The starting design is a helical minibinder of 82 residues, and the prediction finds no settled place for it on its target, the rat prolactin-inducible protein homolog. All structures and changes in binding described here are computed, not measured.

The target's sequence: QDNETIPQPLLFQLNVPSTPDENQEVDMSLTLQTQYKECLVVKAYLISNTPVDGGFNYIQTRCICNDHPTTLYWTFVVTQTLTFRIMVDIVKDKGICPNNVAVVPISGNRYFTDRTVYVN

The starting binder's sequence: GPSFEEIQRAWDEKLDRLERRAASGDASPADRAAFRSARRNYEDEVEHAEDPLAALRALDRQLRLFLEDFRAAMRRRRRRRR

Predicted structure:
């Protein structure tokens, strides 16, 4: 899933700190923008094998358009080393984009990447 | 119906009340982190909205998910303290 070698409908910028801050919190962000002229509806969420407190379980559905970037935020508590998966699905949900004008690609509708937050 | 500014003000007031609850001595760090997530996402969506009513409708769904998680977390804390 290397976005450098495959054309994609979405541009991704992911910022995940490698260690928690002084309050044991991770403040991560995912910035998305479509390469299509039409908007996309995206569902983004995080998965781990262990329970994580805070905003980790926040499932976000957003309208992603070409004319500006959109940033999704998760802040959660990490007290021990955590490996988790960031999921981004392009979906058909109605009522998310203005006038329901959004497209769904025939393929390439699911993206994911893994990150690790290290705790000594 | 209400103007965009009126709807936004109502949401701002709701978020302020939730912030005060999240800042209370009974709120956990996790509850505060969840609230910060929801508030930052709300602020980003409102700032960039070209169709304010559609943006607020989309945000309302996201905030409902946060509120469900927040209420569940608060119920778990109360049960543990009893």
């Amino acid at each position: 899933q290397d976005n450098e070698t495959i054309p994609q409908p979405l541009l991704f910028q992911l910022n995940v700190p490698s260690t928690p801050d002084e309050n044991q919190e991770v403040d991560m962000s995912l910035t998305l923008q479509t390469q299509y002229k039409e908007c996309l509806v995206v569902k983004a969420y995080l998965i781990s094998n262990t329970p994580v407190d805070g905003g980790f379980n926040y499932i976000q559905t957003r309208c992603i358009c070409n004319d500006h970037p959109t940033t999704l935020y998760w802040t959660f508590v990490v007290t021990q080393t955590l490996t988790f998966r960031i999921m981004v699905d392009i979906v058909k949900d109605k009522g998310i984009c203005p006038n329901n004008v959004a497209v769904v690609p025939i393929s390439g509708n699911r993206y994911f990447t893994d990150r690790t937050v290290y705790v000594n | 119906g209400p103007s965009f500014e009126e709807i936004q003000r109502a949401w701002d007031e709701k978020l302020d009340r939730l912030e005060r609850r999240a800042a209370s001595g009974d709120a956990s760090p996790a509850d505060r982190a969840a609230f910060r997530s929801a508030r930052r996402n709300y602020e980003d969506e409102v700032e960039h909205a070209e169709d304010p009513l559609a943006a607020l409708r989309a945000l309302d769904r996201q905030l409902r998910l946060f509120l469900e998680d927040f209420r569940a977390a608060m119920r778990r804390r109360r049960r543990r303290r009893r």

Each round edits the best design so far, called the reference, and is judged against it.

## Round 1: Leu63Tyr

Binder Leu63 lies in helix 3, with no contacts that can be trusted. If Leu63Tyr goes into the binder, is the complex more or less stable?

Less stable, the prediction says, so the edit is dropped. The variant has no reliable placement either, and contacts cannot explain the loss.

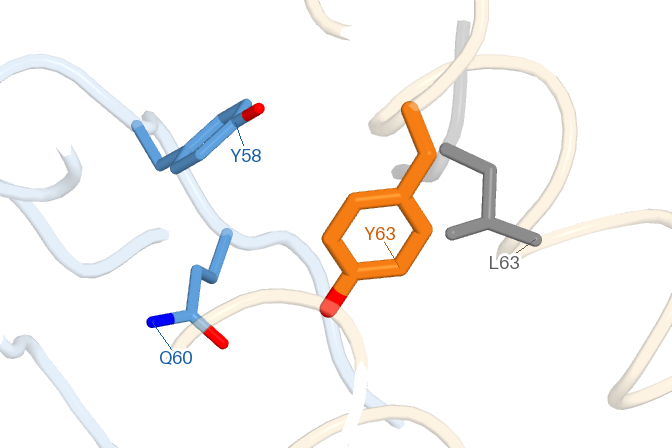
Leu63Tyr is shown with target Tyr58 and Gln60, the old side chain in gray, the new one in orange and the target's residues in blue. The close-ups each come from a single predicted structure, whose polar contacts are dashed; the text follows the consensus of the predictions, so the two can differ.

## Round 2: Pro29Arg

Binder Pro29, in helix 2, likewise has no identifiable partner. How would Pro29Arg change the interaction with the target?

It is predicted to make little difference. The binder's position stays uncertain, and the reference keeps its proline.

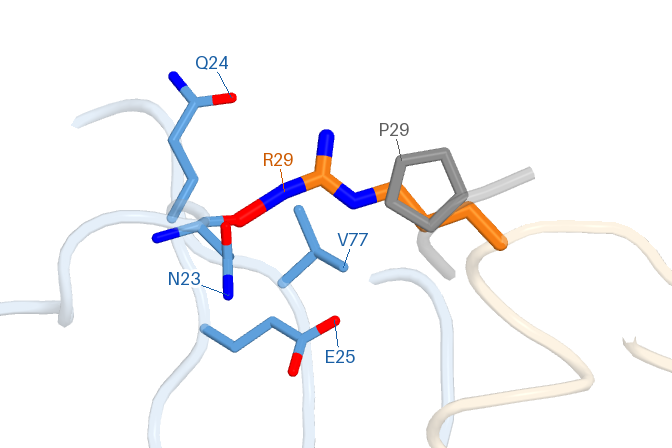
Pro29Arg is shown with target Asn23, Gln24, Glu25 and Val77.

## Round 3: Arg40Asp

Arg40Asp reverses a charge in binder helix 2, at a residue whose contacts are unknown. Would this variant bind more weakly than the reference, or more strongly?

More weakly, as modelled, so Arg40 stays. With neither design placed reliably, the cause is unclear.

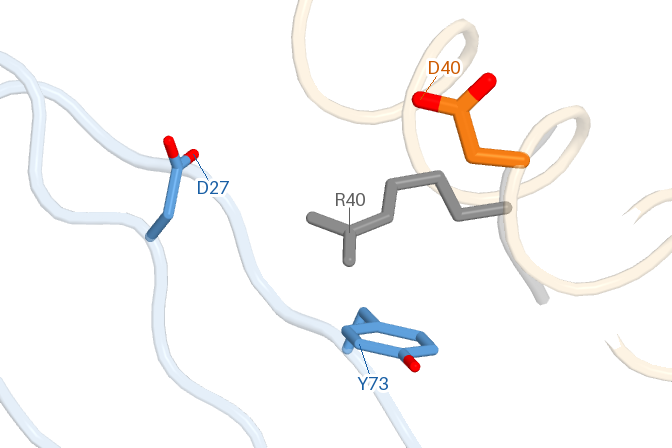
Arg40Asp is shown with target Asp27 and Tyr73.

## Round 4: Ala30Gly + Ala38Leu

Ala30Gly + Ala38Leu removes one small side chain from binder helix 2 and enlarges another, neither with a known contact. Would the variant lose grip on the target?

No, its predicted grip tightens, and it becomes the reference. The binder now has a definite position, with its Gly30 grazing target Asp53, Gly54 and Val77, and its Leu38 brushing target Tyr58. Glycine may make room while leucine adds hydrophobic surface, but such faint contacts explain little, and neither edit can be credited alone.

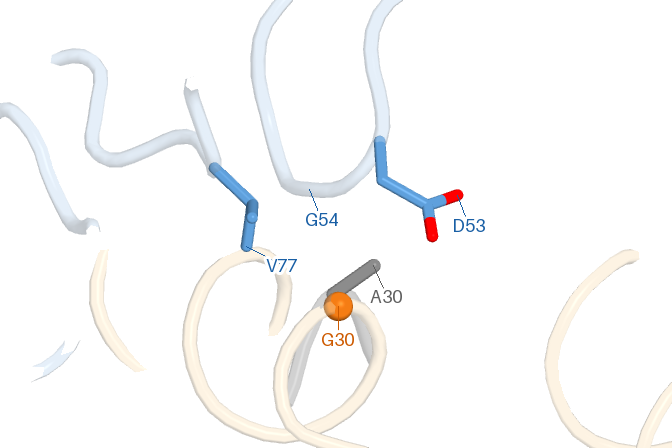
Ala30Gly is shown with target Asp53, Gly54 and Val77.

## Round 5: Pro29Arg

Binder Pro29 now just reaches target Glu25 and Val77. Suppose someone claims that Pro29Arg makes a better binder than this reference. Do you agree?

The prediction agrees, by a wide margin, and the edit is kept. Arg29 hydrogen-bonds to target Gln24 and the backbone of Asn23, and rests against Val77. The binder shifts, so that its Ser28 hydrogen-bonds to target Asp53 and its Asp31 to target Tyr58, though its Glu45 leaves target Arg62.

Arginine's long stem and polar tip seem to suit this mixed patch. Since the same edit is neutral in round 2, it probably needs the placement that arrives in round 4.

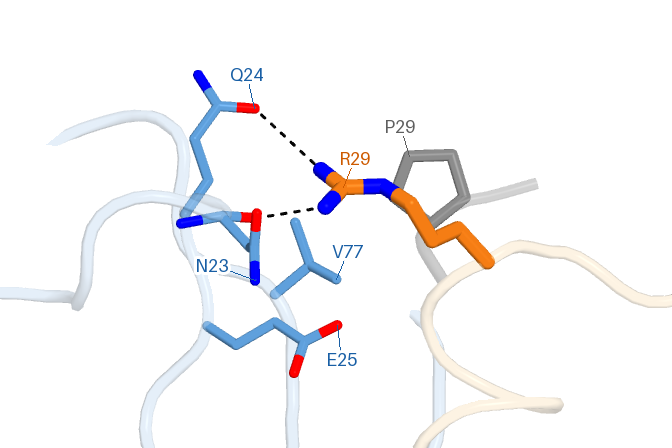
Pro29Arg appears with target Asn23, Gln24, Glu25 and Val77.

## Round 6: Leu65Tyr

Binder Leu65, in helix 3, only skims target Thr61. How would you describe the impact of Leu65Tyr on binding?

Negligible, as computed, and the reference stands. The tyrosine lies against Thr61 and hydrogen-bonds to target Asp93, while binder Gln62 trades its bond to the Thr61 backbone for one to target Gln60. The added hydrogen bond may only repay the cost of taking polar groups out of water.

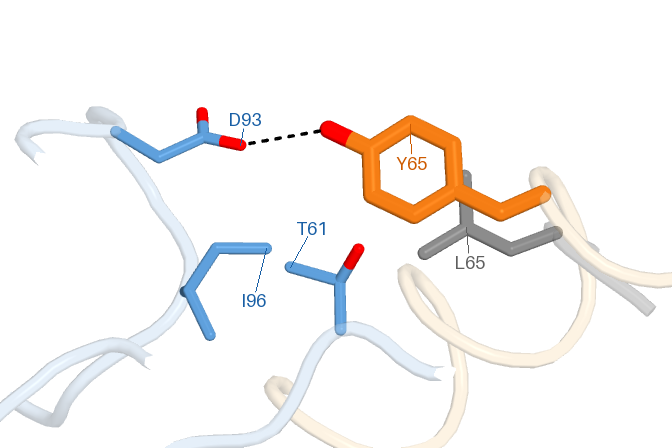
Leu65Tyr is shown with target Thr61, Asp93 and Ile96.

## Round 7: Arg29Ile

Binder Arg29 engages target Asn23, Gln24 and Val77. With Arg29Ile putting a branched hydrocarbon there, would the complex be more or less stable?

Far less stable in the prediction, so arginine stays. The binder can no longer be placed with confidence. Isoleucine's side chain cannot form hydrogen bonds, which suggests that arginine's help hold the binder in position.

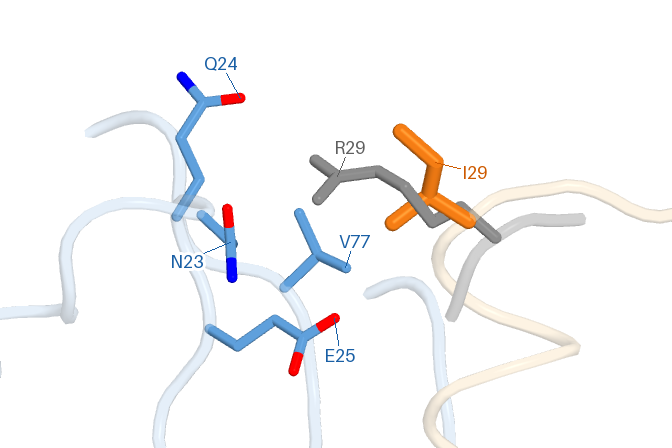
Arg29Ile is shown with target Asn23, Gln24, Glu25 and Val77.

## Round 8: Phe66Ser

Binder Phe66, in helix 3, sets its ring against target Tyr58. What would Phe66Ser do to the interaction?

It is expected to weaken it greatly, and the edit is discarded. Serine still meets Tyr58, and the backbone of binder Ala34 gains a hydrogen bond there, but binder Ser28 and Asp31 lose theirs to target Asp53 and Tyr58. A small polar group is probably a poor substitute for a broad aromatic face, even when the contact survives.

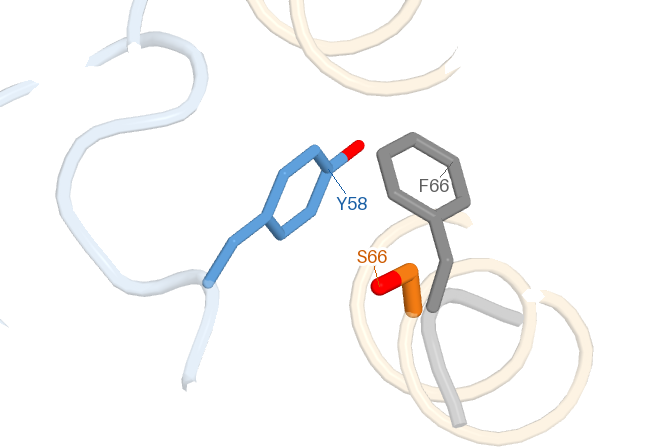
Phe66Ser is shown with target Tyr58.

## Round 9: Ser37Gly

Binder Ser37, in helix 2, nestles against Tyr73 and Trp74 on a target strand and hydrogen-bonds to the side chain and backbone of target Thr75. Would the Ser37Gly variant bind more weakly than the reference, or more strongly?

Weaker binding is predicted, so it is not adopted. Glycine keeps only a light touch on Tyr73 and Thr75. The binder shifts, and its Ser28, Arg29 and Asp31 lose hydrogen bonds, so the serine appears to steady this particular arrangement.

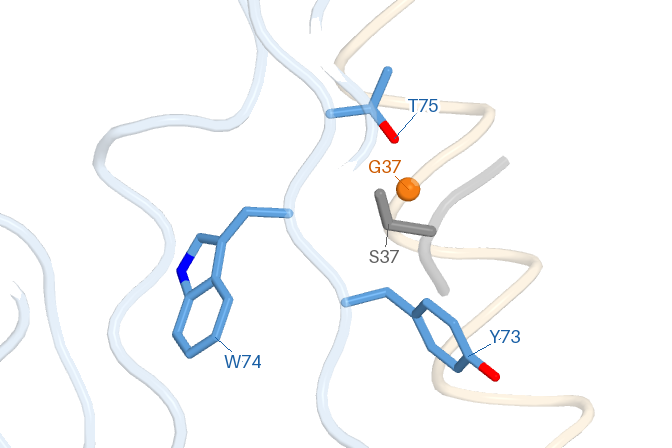
Ser37Gly is shown with target Tyr73, Trp74 and Thr75.

## Round 10: Arg29Leu

Arg29Leu puts a nonpolar side chain where the binder's arginine bonds to target Asn23 and Gln24 and leans on Val77. Would this variant lose its hold?

Yes, its modelled hold loosens sharply, and Arg29 is retained. Leucine hardly reaches target Glu25 and Val77, and binder Asp31 loses its bond to target Tyr58. Proline, isoleucine and leucine all trail arginine in this setting, pointing to a need for reach and hydrogen-bond donors.

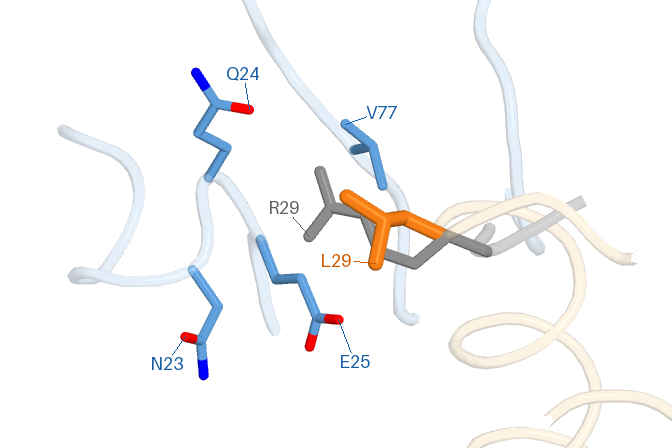
Arg29Leu is shown with target Asn23, Gln24, Glu25 and Val77.

## Round 11: Asn41Tyr

Binder Asn41, in helix 2, sits against target Tyr73 and hydrogen-bonds to that residue's backbone and to target Gln60. Would you agree that Asn41Tyr gives a better binder than the reference?

Yes, though the predicted gain is slight, and the edit is carried forward. Tyr41 presses against target Arg62, Thr70 and Leu72. Binder Ser37 now bonds to the Tyr73 backbone, while binder Ser28 and Arg29 lose their bonds to target Asp53 and Asn23. The ring's wider packing may just outweigh the lost polar contacts.

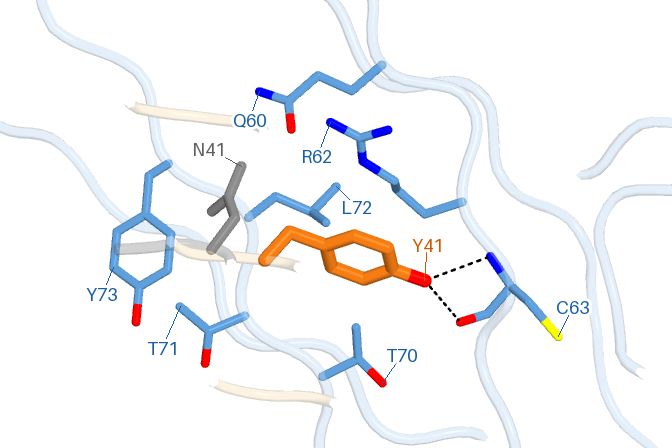
Asn41Tyr is shown with target residues including Gln60, Arg62, Thr70, Leu72 and Tyr73.

## Round 12: Tyr41Gln + Asp51Tyr

Binder Tyr41 lies against target Arg62, Thr70 and Leu72, and Asp51, in a binder loop, grazes target Asp67. What impact would you expect from Tyr41Gln + Asp51Tyr?

The computed impact is strongly negative, and both edits are dropped. The variant has no dependable position on the target. Losing the ring at 41 could be responsible, as could the added bulk at 51, and this round cannot separate them.

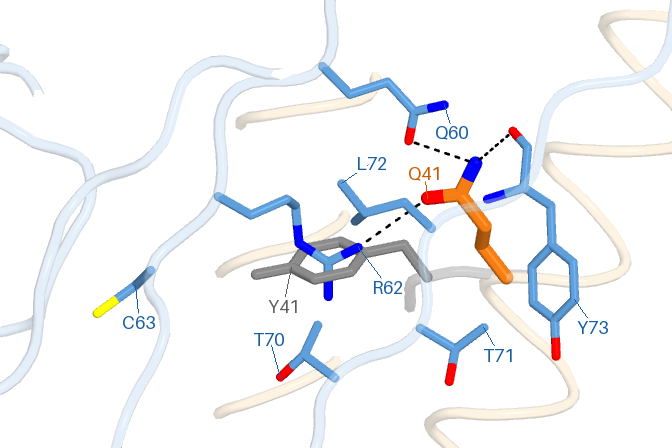
Tyr41Gln is shown with target residues including Gln60, Arg62, Thr70, Leu72 and Tyr73.

## Round 13: Ser37Gly

In the current reference, binder Ser37 touches target Tyr58 and hydrogen-bonds to the backbone of target Tyr73. If Ser37Gly goes in, is the complex more or less stable?

More stable, according to the prediction, and this becomes the reference. Gly37 only brushes target Tyr73 and Thr75, but the binder resettles. Its Arg29 regains the bond to the backbone of target Asn23, its Asp31 bonds to target Tyr58 and its Gln62 packs against target Arg62, while its Tyr41 leaves target Thr70.

The references here and in round 9 differ only by Asn41Tyr. With that ring present, removing the serine side chain may let helix 2 seat more comfortably.

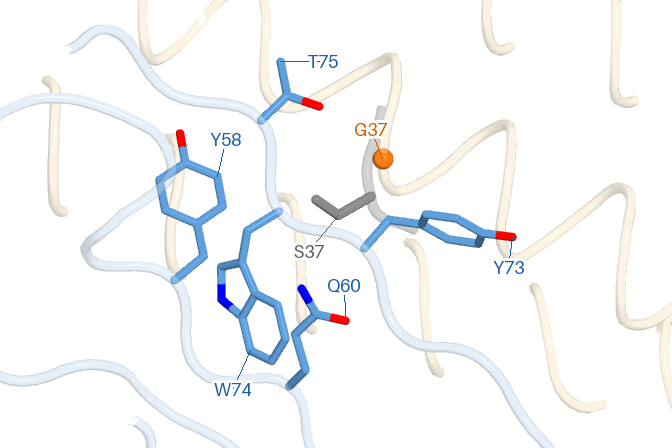
Ser37Gly is shown with target Tyr58, Gln60, Tyr73, Trp74 and Thr75.

## Round 14: Glu50Arg

Glu50, in a binder loop, rests against target Asp67 and hydrogen-bonds to it through its own backbone, bringing negative charges together. How would Glu50Arg alter the interaction?

Hardly at all, as modelled, so Glu50 remains. Arginine keeps the packing and the backbone bond and removes the like-charge pairing, but forms no salt bridge. Elsewhere binder Asp51 gains a hydrogen bond while binder Arg61 and Gln62 give up bonds, so the changes may cancel.

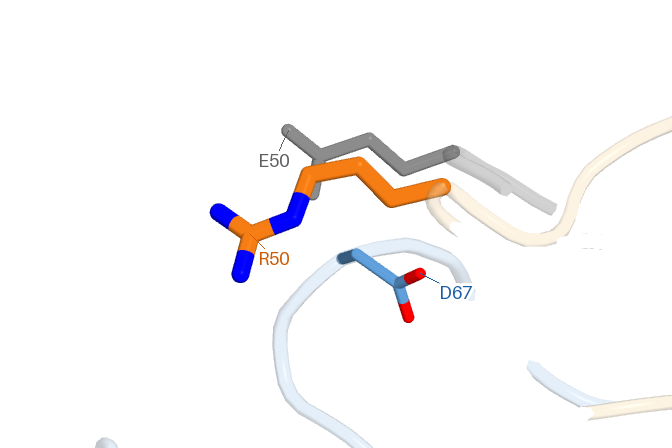
Glu50Arg is shown with target Asp67.

## What the predictions favor

The best design carries Pro29Arg + Ala30Gly + Ser37Gly + Ala38Leu + Asn41Tyr. It is predicted to bind far better than the start, with moderate confidence in the modelled interface.

Its sequence: GPSFEEIQRAWDEKLDRLERRAASGDASRGDRAAFRGLRRYYEDEVEHAEDPLAALRALDRQLRLFLEDFRAAMRRRRRRRR

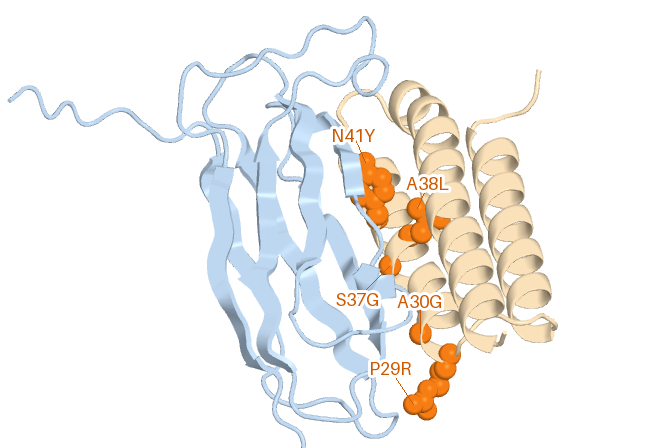
The whole final complex has the target in pale blue and the binder in pale orange, with side chains that differ from the start as orange spheres.

The predictions most clearly favor a long hydrogen-bond donor, arginine, at binder position 29, reaching target Asn23 and Gln24, and an aromatic ring at binder 66 against target Tyr58. They also favor binder Gly30 and Leu38, tested only together, and tyrosine at 41 against target Arg62. Position 37 does better with glycine when 41 is tyrosine, and with serine when it is asparagine.

Polar residues complete the modelled interface, though most are untested. Binder Arg36 and Arg40 form salt bridges with target Glu25 and Asp27 respectively, and binder Arg77 and Arg80 with target Asp53. Binder Asp44 bonds to target Tyr73, binder Glu45 to target His68, and binder Arg61, Gln62 and Asp69 to the target's backbone.

The predictions argue against nonpolar replacements at binder 29, serine at 66, and Tyr41Gln + Asp51Tyr, and, in the starting design at least, against aspartate at 40 and tyrosine at 63. They give no clear reward for tyrosine at 65 or a reversed charge at 50.